# Mutations in a minibinder against a DUF3368 protein

The target is a DUF3368 domain-containing protein from Thermodesulfobacteriales.

Target sequence: MPEKFVVNASPLIILGKINQLHLLPSLADELVVPYGVFKEILAGSPGDPAREWLNGPGKAFVKEIGPLEPEVLKWDLGLGETEVLTFAYRNRDFIALLDDRAARKCAKTLDIKTKGTLAILVLARKRKLLPDITTVLDRIEQAGFYVSPSLLKAVKRLASE

Starting binder: MSRRRRRSSRRYRELRREFRRDFFKNKARQFGLYGFYKDAAKDGSLDLLYDVFDDEFEEAFDKKYDQ

Computed backbone of the complex, before any changes:
């Protein structure tokens, strides 16, 4: 089944820093970057790769979400996360790409499909869009993102089939 | 009867929860992650397992319980 993603800032920032933003349109038939997420990333550092991508090829995926969903608003999340979850709540065939624990808990309570950044990398490796997973994990750590030894082991095992 | 109505019944939700638990326990064992399954909730390894195989789970559950 072709997948449809609505993506939060964290997966964009991480994939940007490891130069793997191309994975999102490669894995998905439809990709949505909510306007609140777009604004959040634009407010970040001028050289951040996700920011540059959203001012270039990523701009085509930016979408205004409209009124925020009351069932999501109860969770008092950031604007970007609220827009991601609002969109996914109303479009159940979309997978919400989220890393934050509170946002993922909201999604699970509302029966919204989710995937985190590391899962995207595992799926990309399984579809042979990545030559190997270890190099990408090294880049994540070099970019300053901590991944525990047990989580690294899980990523490597799940990526190997 | 719509799939949405059947999915909201208490019996359907209980059957889904039990099937889900067994499905992901078996997946954890298949990939040598069983110890992680018991201890892994804190570091995100269980969420990773769910994220990677949730489509396969949904397909398997629908095939068994939506016929």
């Amino acid at each position: 089944m072709p997948e449809k993603f609505v993506v939060n800032a964290s997966p964009l920032i991480i994939l940007g820093k490891i130069n793997q933003l191309h994975l999102l349109p490669s894995l998905a038939d439809e990709l949505v970057v909510p306007y609140g997420v777009f604004k959040e990333i634009l407010a970040g550092s001028p050289g951040d790769p996700a920011r540059e991508w959203l001012n270039g090829p990523g701009k085509a995926f930016v979408k205004e979400i409209g009124p925020l969903e009351p069932e999501v608003l109860k969770w008092d999340l950031g604007l970007g996360e609220t827009e991601v979850l609002t969109f996914a709540y109303r479009n159940r065939d979309f997978i919400a790409l989220l890393d934050d624990r509170a946002a993922r808990k909201c999604a699970k309570t509302l029966d919204i499909k989710t995937k985190g950044t590391l899962a995207i990398l595992v799926l990309a490796r399984k579809r042979k869009l990545l030559p190997d997973i270890t190099t990408v994990l090294d880049r994540i750590e070099q970019a300053g993102f901590y991944v525990s030894p047990s989580l690294l082991k899980a990523v490597k095992r799940l990526a190997s089939e | 009867m719509s799939r949405r109505r059947r999915r909201s019944s208490r019996r359907y939700r209980e059957l889904r929860r039990e099937f889900r638990r067994d499905f992901f326990k078996n997946k954890a064992r298949q990939f040598g992650l069983y110890g992680f399954y018991k201890d892994a909730a804190k570091d995100g390894s269980l969420d990773l397992l769910y994220d990677v195989f949730d489509d396969e789970f949904e397909e398997a559950f629908d095939k068994k319980y939506d016929q």

All structures and outcomes below are computed predictions, untested by experiment.

## Round 1: G32A/S45Q/D47Y/D51W

In the G32A/S45Q/D47Y/D51W variant, predicted recognition is far poorer than in the starting design, which remains the template (the best design so far). In the template, binder Asp47 and Asp51 form salt bridges with target Arg104, and Asp51 also hydrogen-bonds to target Lys115 and Gly116. Aromatic replacements remove both charges, a plausible cause, but the variant cannot be placed reliably and no mutation is isolated.

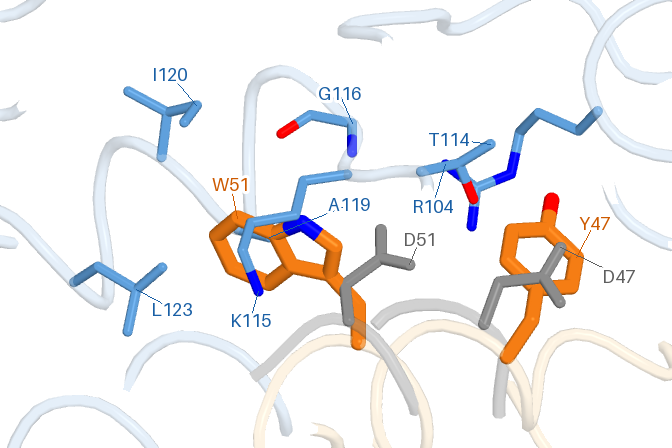
D51W and D47Y overlaid on the earlier pose near target Arg104 and Lys115, with old side chains gray, new ones orange and target residues blue. Each close-up shows one of several predicted models, with close polar atoms joined by dashes; the text follows the consensus of the predictions, so the two can differ.

## Round 2: F36L/D43E/L48Y/L49N

Consider F36L/D43E/L48Y/L49N, which greatly worsens predicted binding and yields no dependable complex. Binder Leu48, on helix 3, normally occupies a hydrophobic patch of target Leu118, Ala119, Leu151, Ala154, Val155 and Leu158. Tyrosine may be too bulky there, and the adjacent asparagine too polar for target Leu158.

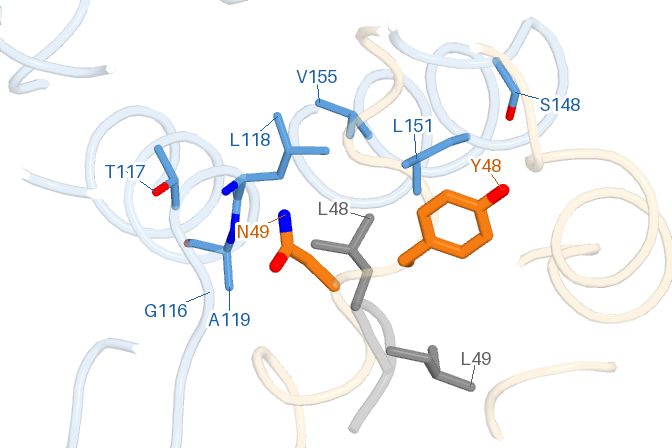
L48Y and L49N overlaid on the earlier pose, with target Leu118, Leu151 and Val155.

## Round 3: F36M/D51S

As modelled, F36M/D51S may well bind less tightly than the template. Its placement is uncertain, but a short, neutral serine cannot reproduce the salt bridge from binder Asp51 to target Arg104.

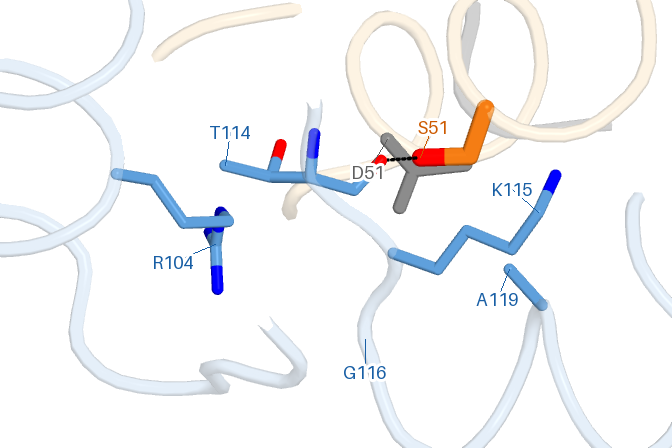
D51S with target Arg104, Lys115 and Gly116.

## Round 4: F36M

With F36M alone, predicted recognition is better, and this variant becomes the template. Binder Phe36 rests against target Ser150 and Lys153, whereas methionine in this loop finds no lasting partner, so these contacts do not explain the gain. The result does implicate D51S in the previous loss.

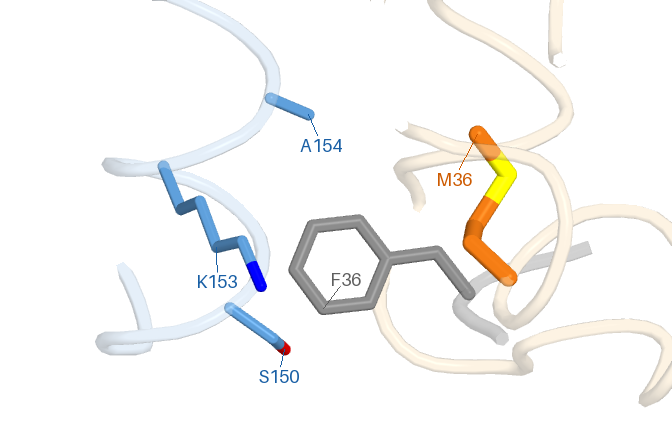
F36M with target Ser150, Lys153 and Ala154.

## Round 5: D43G/L48I/L49K/D51I

The predicted affinity of D43G/L48I/L49K/D51I is severely compromised, and no credible binding mode emerges. Glycine lacks the side chain with which binder Asp43 hydrogen-bonds to target Ser148 and Ser150, while Ile51 cannot pair with target Arg104. Either loss could contribute.

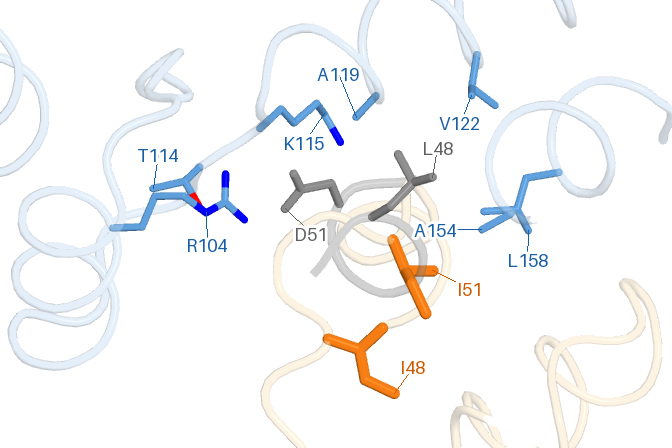
L48I and D51I overlaid on the earlier pose, with target Arg104, Ala119 and Leu158.

## Round 6: D51W

The D51W variant is expected to bind far less avidly than the template. This mutation alone leaves the complex undefined, as in round 1. A large indole probably cannot replace a compact carboxylate held between target Arg104 and the Gly116 backbone.

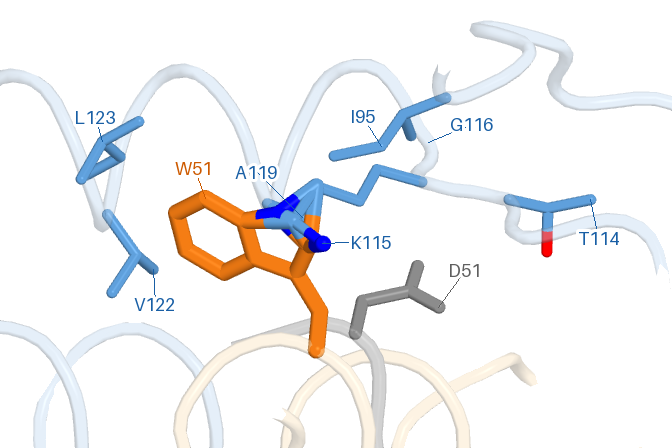
D51W with target Lys115, Gly116 and Ala119.

## Round 7: V52E

In the V52E variant, computed recognition is far poorer than in the template, with no trustworthy placement. Binder Val52 lies against target Ala119 and Val122, where glutamate would presumably bury a charge on a nonpolar surface.

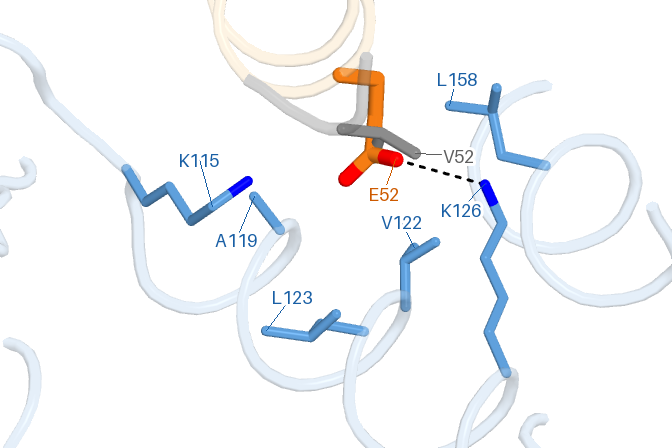
V52E with target Ala119 and Val122.

## Round 8: A40M/L48I

Consider A40M/L48I, which improves predicted binding and is carried forward. Binder Ile48 keeps the leucine's hydrophobic partners except target Ala154, and Met40 grazes target Ser150 and Ala154, where alanine had no stable contact. Binder Met36 now meets target Ser150 and Lys153, and binder Ser45 meets target Leu151, although binder Asp43 loses hydrogen bonds. A closer overall fit may explain the gain, which belongs to the pair.

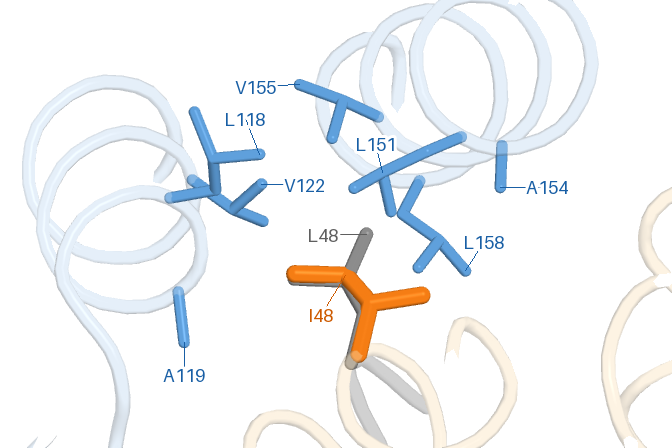
L48I with target Leu118, Leu151, Val155 and Leu158.

## Round 9: F31Y

Taken alone, F31Y is predicted to bind far less tightly than the template. Binder Tyr31 keeps the backbone hydrogen bond to target Arg157 and the contact with Leu158, but loses Glu161. The binder also shifts, drawing its Ile48 off target Leu118 and Ala119, which may be the greater cost.

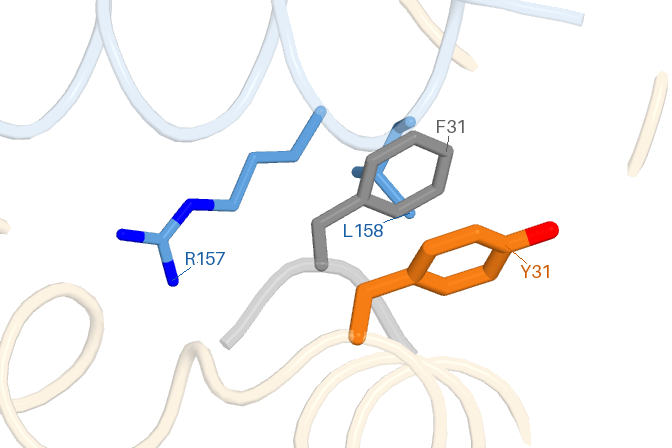
F31Y with target Arg157 and Leu158, the old binder overlaid on the new pose.

## Round 10: D43N

With D43N, modelled recognition is poorer. Binder residue 43 trades a backbone hydrogen bond to target Arg101 for a bond to Ser150. Losing negative charge near that arginine may outweigh a new salt bridge between binder Asp54 and target Lys115.

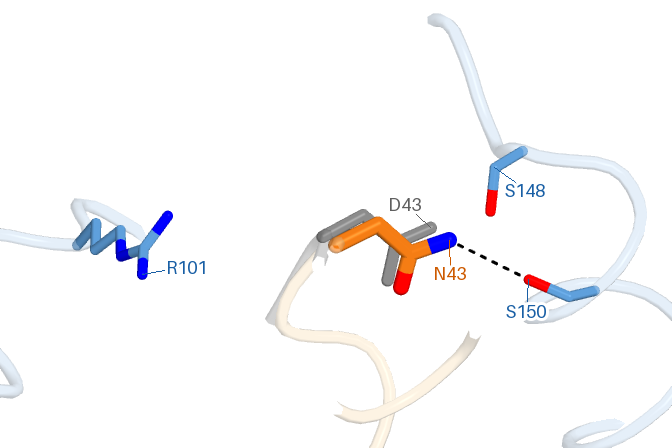
D43N with target Arg101, Ser148 and Ser150.

## Round 11: F53L

The predicted affinity of F53L is heavily compromised. Leucine still contacts target Leu158, but binder Gly32 and Leu33 lose their hold on target Arg157. Despite gains elsewhere, this suggests that the larger ring supports the loop carrying them.

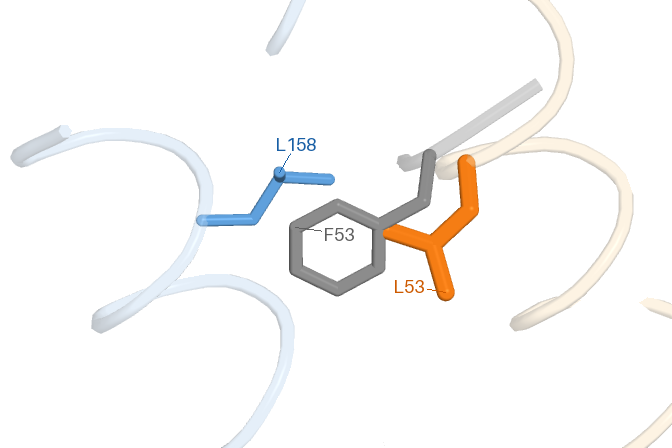
F53L with target Leu158, the old binder overlaid on the new pose.

## Round 12: M36I/D47E

M36I/D47E is expected to bind much less avidly than the template. Binder Ile36 loses target Ala154, and Glu47, though still acidic, loses the salt bridge to target Arg104. The binder moves, separating its Ile48 from target Leu118, Ala119 and Val155. Side-chain shape seems to matter even when chemistry is conserved.

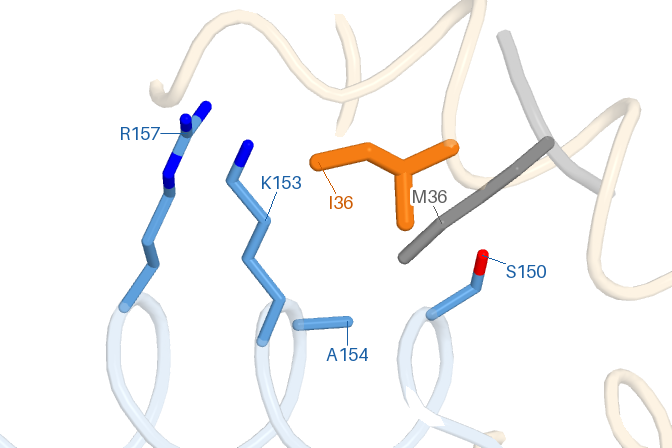
M36I with target Ser150, Lys153 and Ala154.

## Round 13: L33I/S45T/L49V/F53H

In the L33I/S45T/L49V/F53H variant, predicted recognition falls far below the template's. Binder positions 33 and 45 keep their partners, but Val49 and His53 only skim target Leu158. Thinner hydrophobic cover of that leucine is a possible cause.

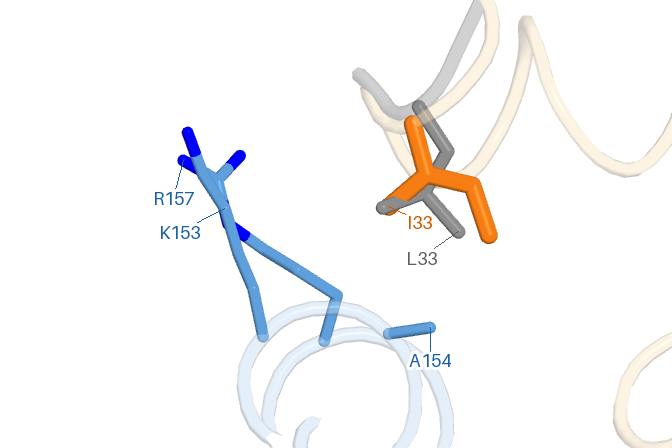
L33I with target Ala154 and Arg157.

## Round 14: K42L/D47P

Consider K42L/D47P, which worsens computed binding. Binder position 42 gives up only a marginal contact with target Arg101. Proline is the likelier cause, since it removes a salt bridge to target Arg104 and may disturb helix 3.

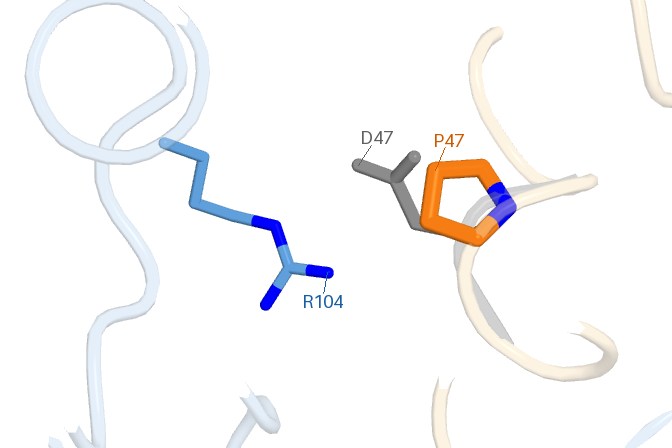
D47P with target Arg104.

## Round 15: M40N/D43E/D51Q/F53M

Taken together, M40N/D43E/D51Q/F53M is predicted to bind far less tightly, and its position on the target is unresolved. Binder Gln51 can hydrogen-bond but offers target Arg104 no charge, and the aromatic ring against target Leu158 is also gone. The effects cannot be separated.

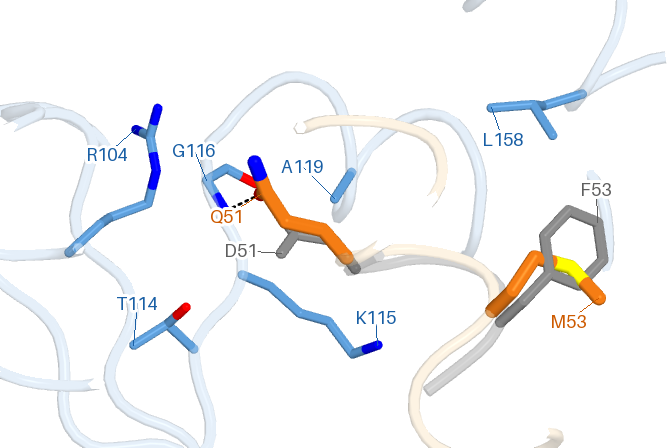
D51Q and F53M with target Arg104, Lys115 and Leu158.

## Round 16: M40L/I48Y/L49Y/D51K

With M40L/I48Y/L49Y/D51K, predicted recognition is much poorer, again without a reliable complex. Binder Lys51 would probably repel target Arg104, and the tyrosines may crowd the hydrophobic patch.

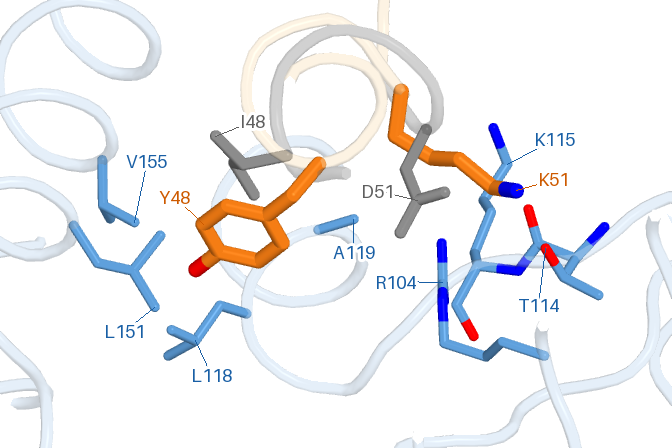
I48Y and D51K overlaid on the earlier pose, with target Arg104, Leu118 and Leu151.

## Round 17: R20H/F31Y/K38D/D39Q

The predicted affinity of R20H/F31Y/K38D/D39Q is improved, making it the template. Replacing binder Arg20 removes a positive charge near target Lys108. Binder Gln39 newly brushes target Ser150, while position 38 stays off the interface. Binder Tyr31 has the same partners as in round 9, where it fared badly, so the accompanying mutations appear to compensate, perhaps by easing repulsion from a basic surface.

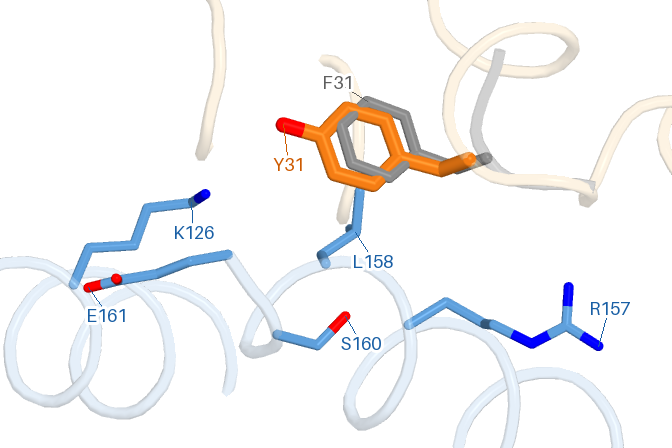
F31Y with target Lys126, Arg157 and Leu158.

## Round 18: L33M/G44A

L33M/G44A is expected to bind far less avidly than the template. Binder Met33 retains target Ala154, Arg157 and Leu158, and Ala44 remains at the edge of target Arg101. Binder Met36 loses target Ser150, but that hardly explains so large a drop. The loop may need glycine's backbone freedom.

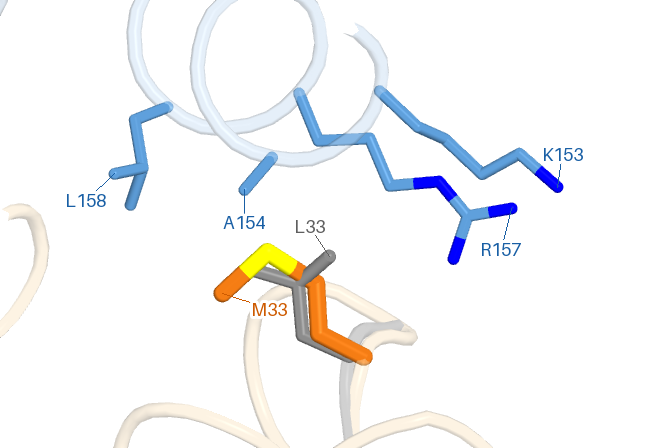
L33M with target Ala154, Arg157 and Leu158.

## Round 19: L46I/D47Q

In the L46I/D47Q variant, predicted recognition roughly equals that of the template, which is retained. Binder position 46 has no persistent target contact in either form. Binder Gln47 still leans on target Arg104 but forfeits salt bridges to it and Lys108. New hydrogen bonds, from binder Tyr31 to target Lys126 and binder Ser45 to target Ser150, may offset this.

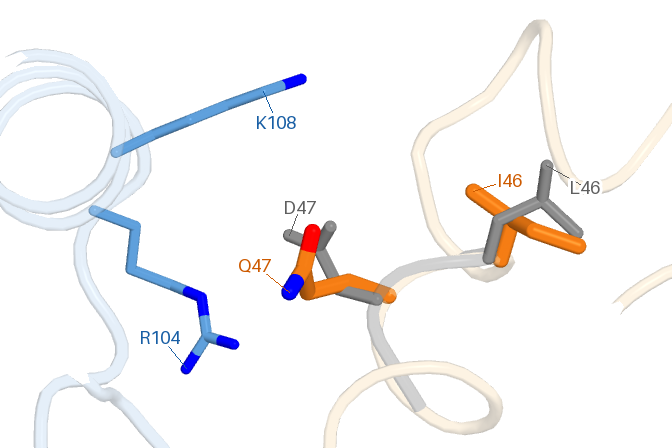
D47Q and L46I with target Arg104 and Lys108.

## Final design: R20H/F31Y/F36M/K38D/D39Q/A40M/L48I

The best design combines rounds 4, 8 and 17. It is predicted to bind far better than the starting design, through a confidently modelled interface.

Final sequence: MSRRRRRSSRRYRELRREFHRDFFKNKARQYGLYGMYDQMAKDGSLDILYDVFDDEFEEAFDKKYDQ

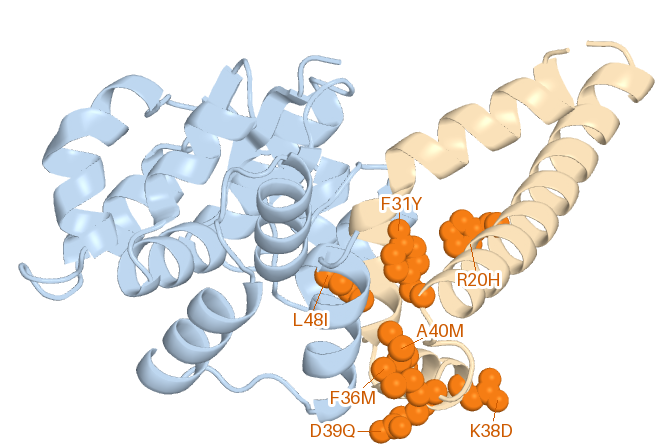
The final complex, with the target pale blue, the binder pale orange and side chains differing from the start as orange spheres.

The predictions favor a hydrophobic face on binder helix 3: isoleucine at 48 among target Leu118, Leu151 and Val155, valine at 52 against target Ala119 and Val122, and Leu49 and Phe53 over target Leu158. Beside this face they favor aspartate at 51, linking target Arg104 and the Gly116 backbone, since every variant replacing it fares worse. Binder position 43 prefers aspartate to asparagine, whereas the charge at 47 appears dispensable when glutamine preserves contact with target Arg104.

Binder Gly32, Leu33 and Met36 complete the interface along the target helix from Ser150 to Leu158. Methionine at binder position 40 and reduced positive charge at 20 and 38 are supported only in combination. The predictions disfavor glutamate at 52, smaller side chains at 53, combinations placing tyrosine at 48, and tyrosine at 31 without its accompanying mutations.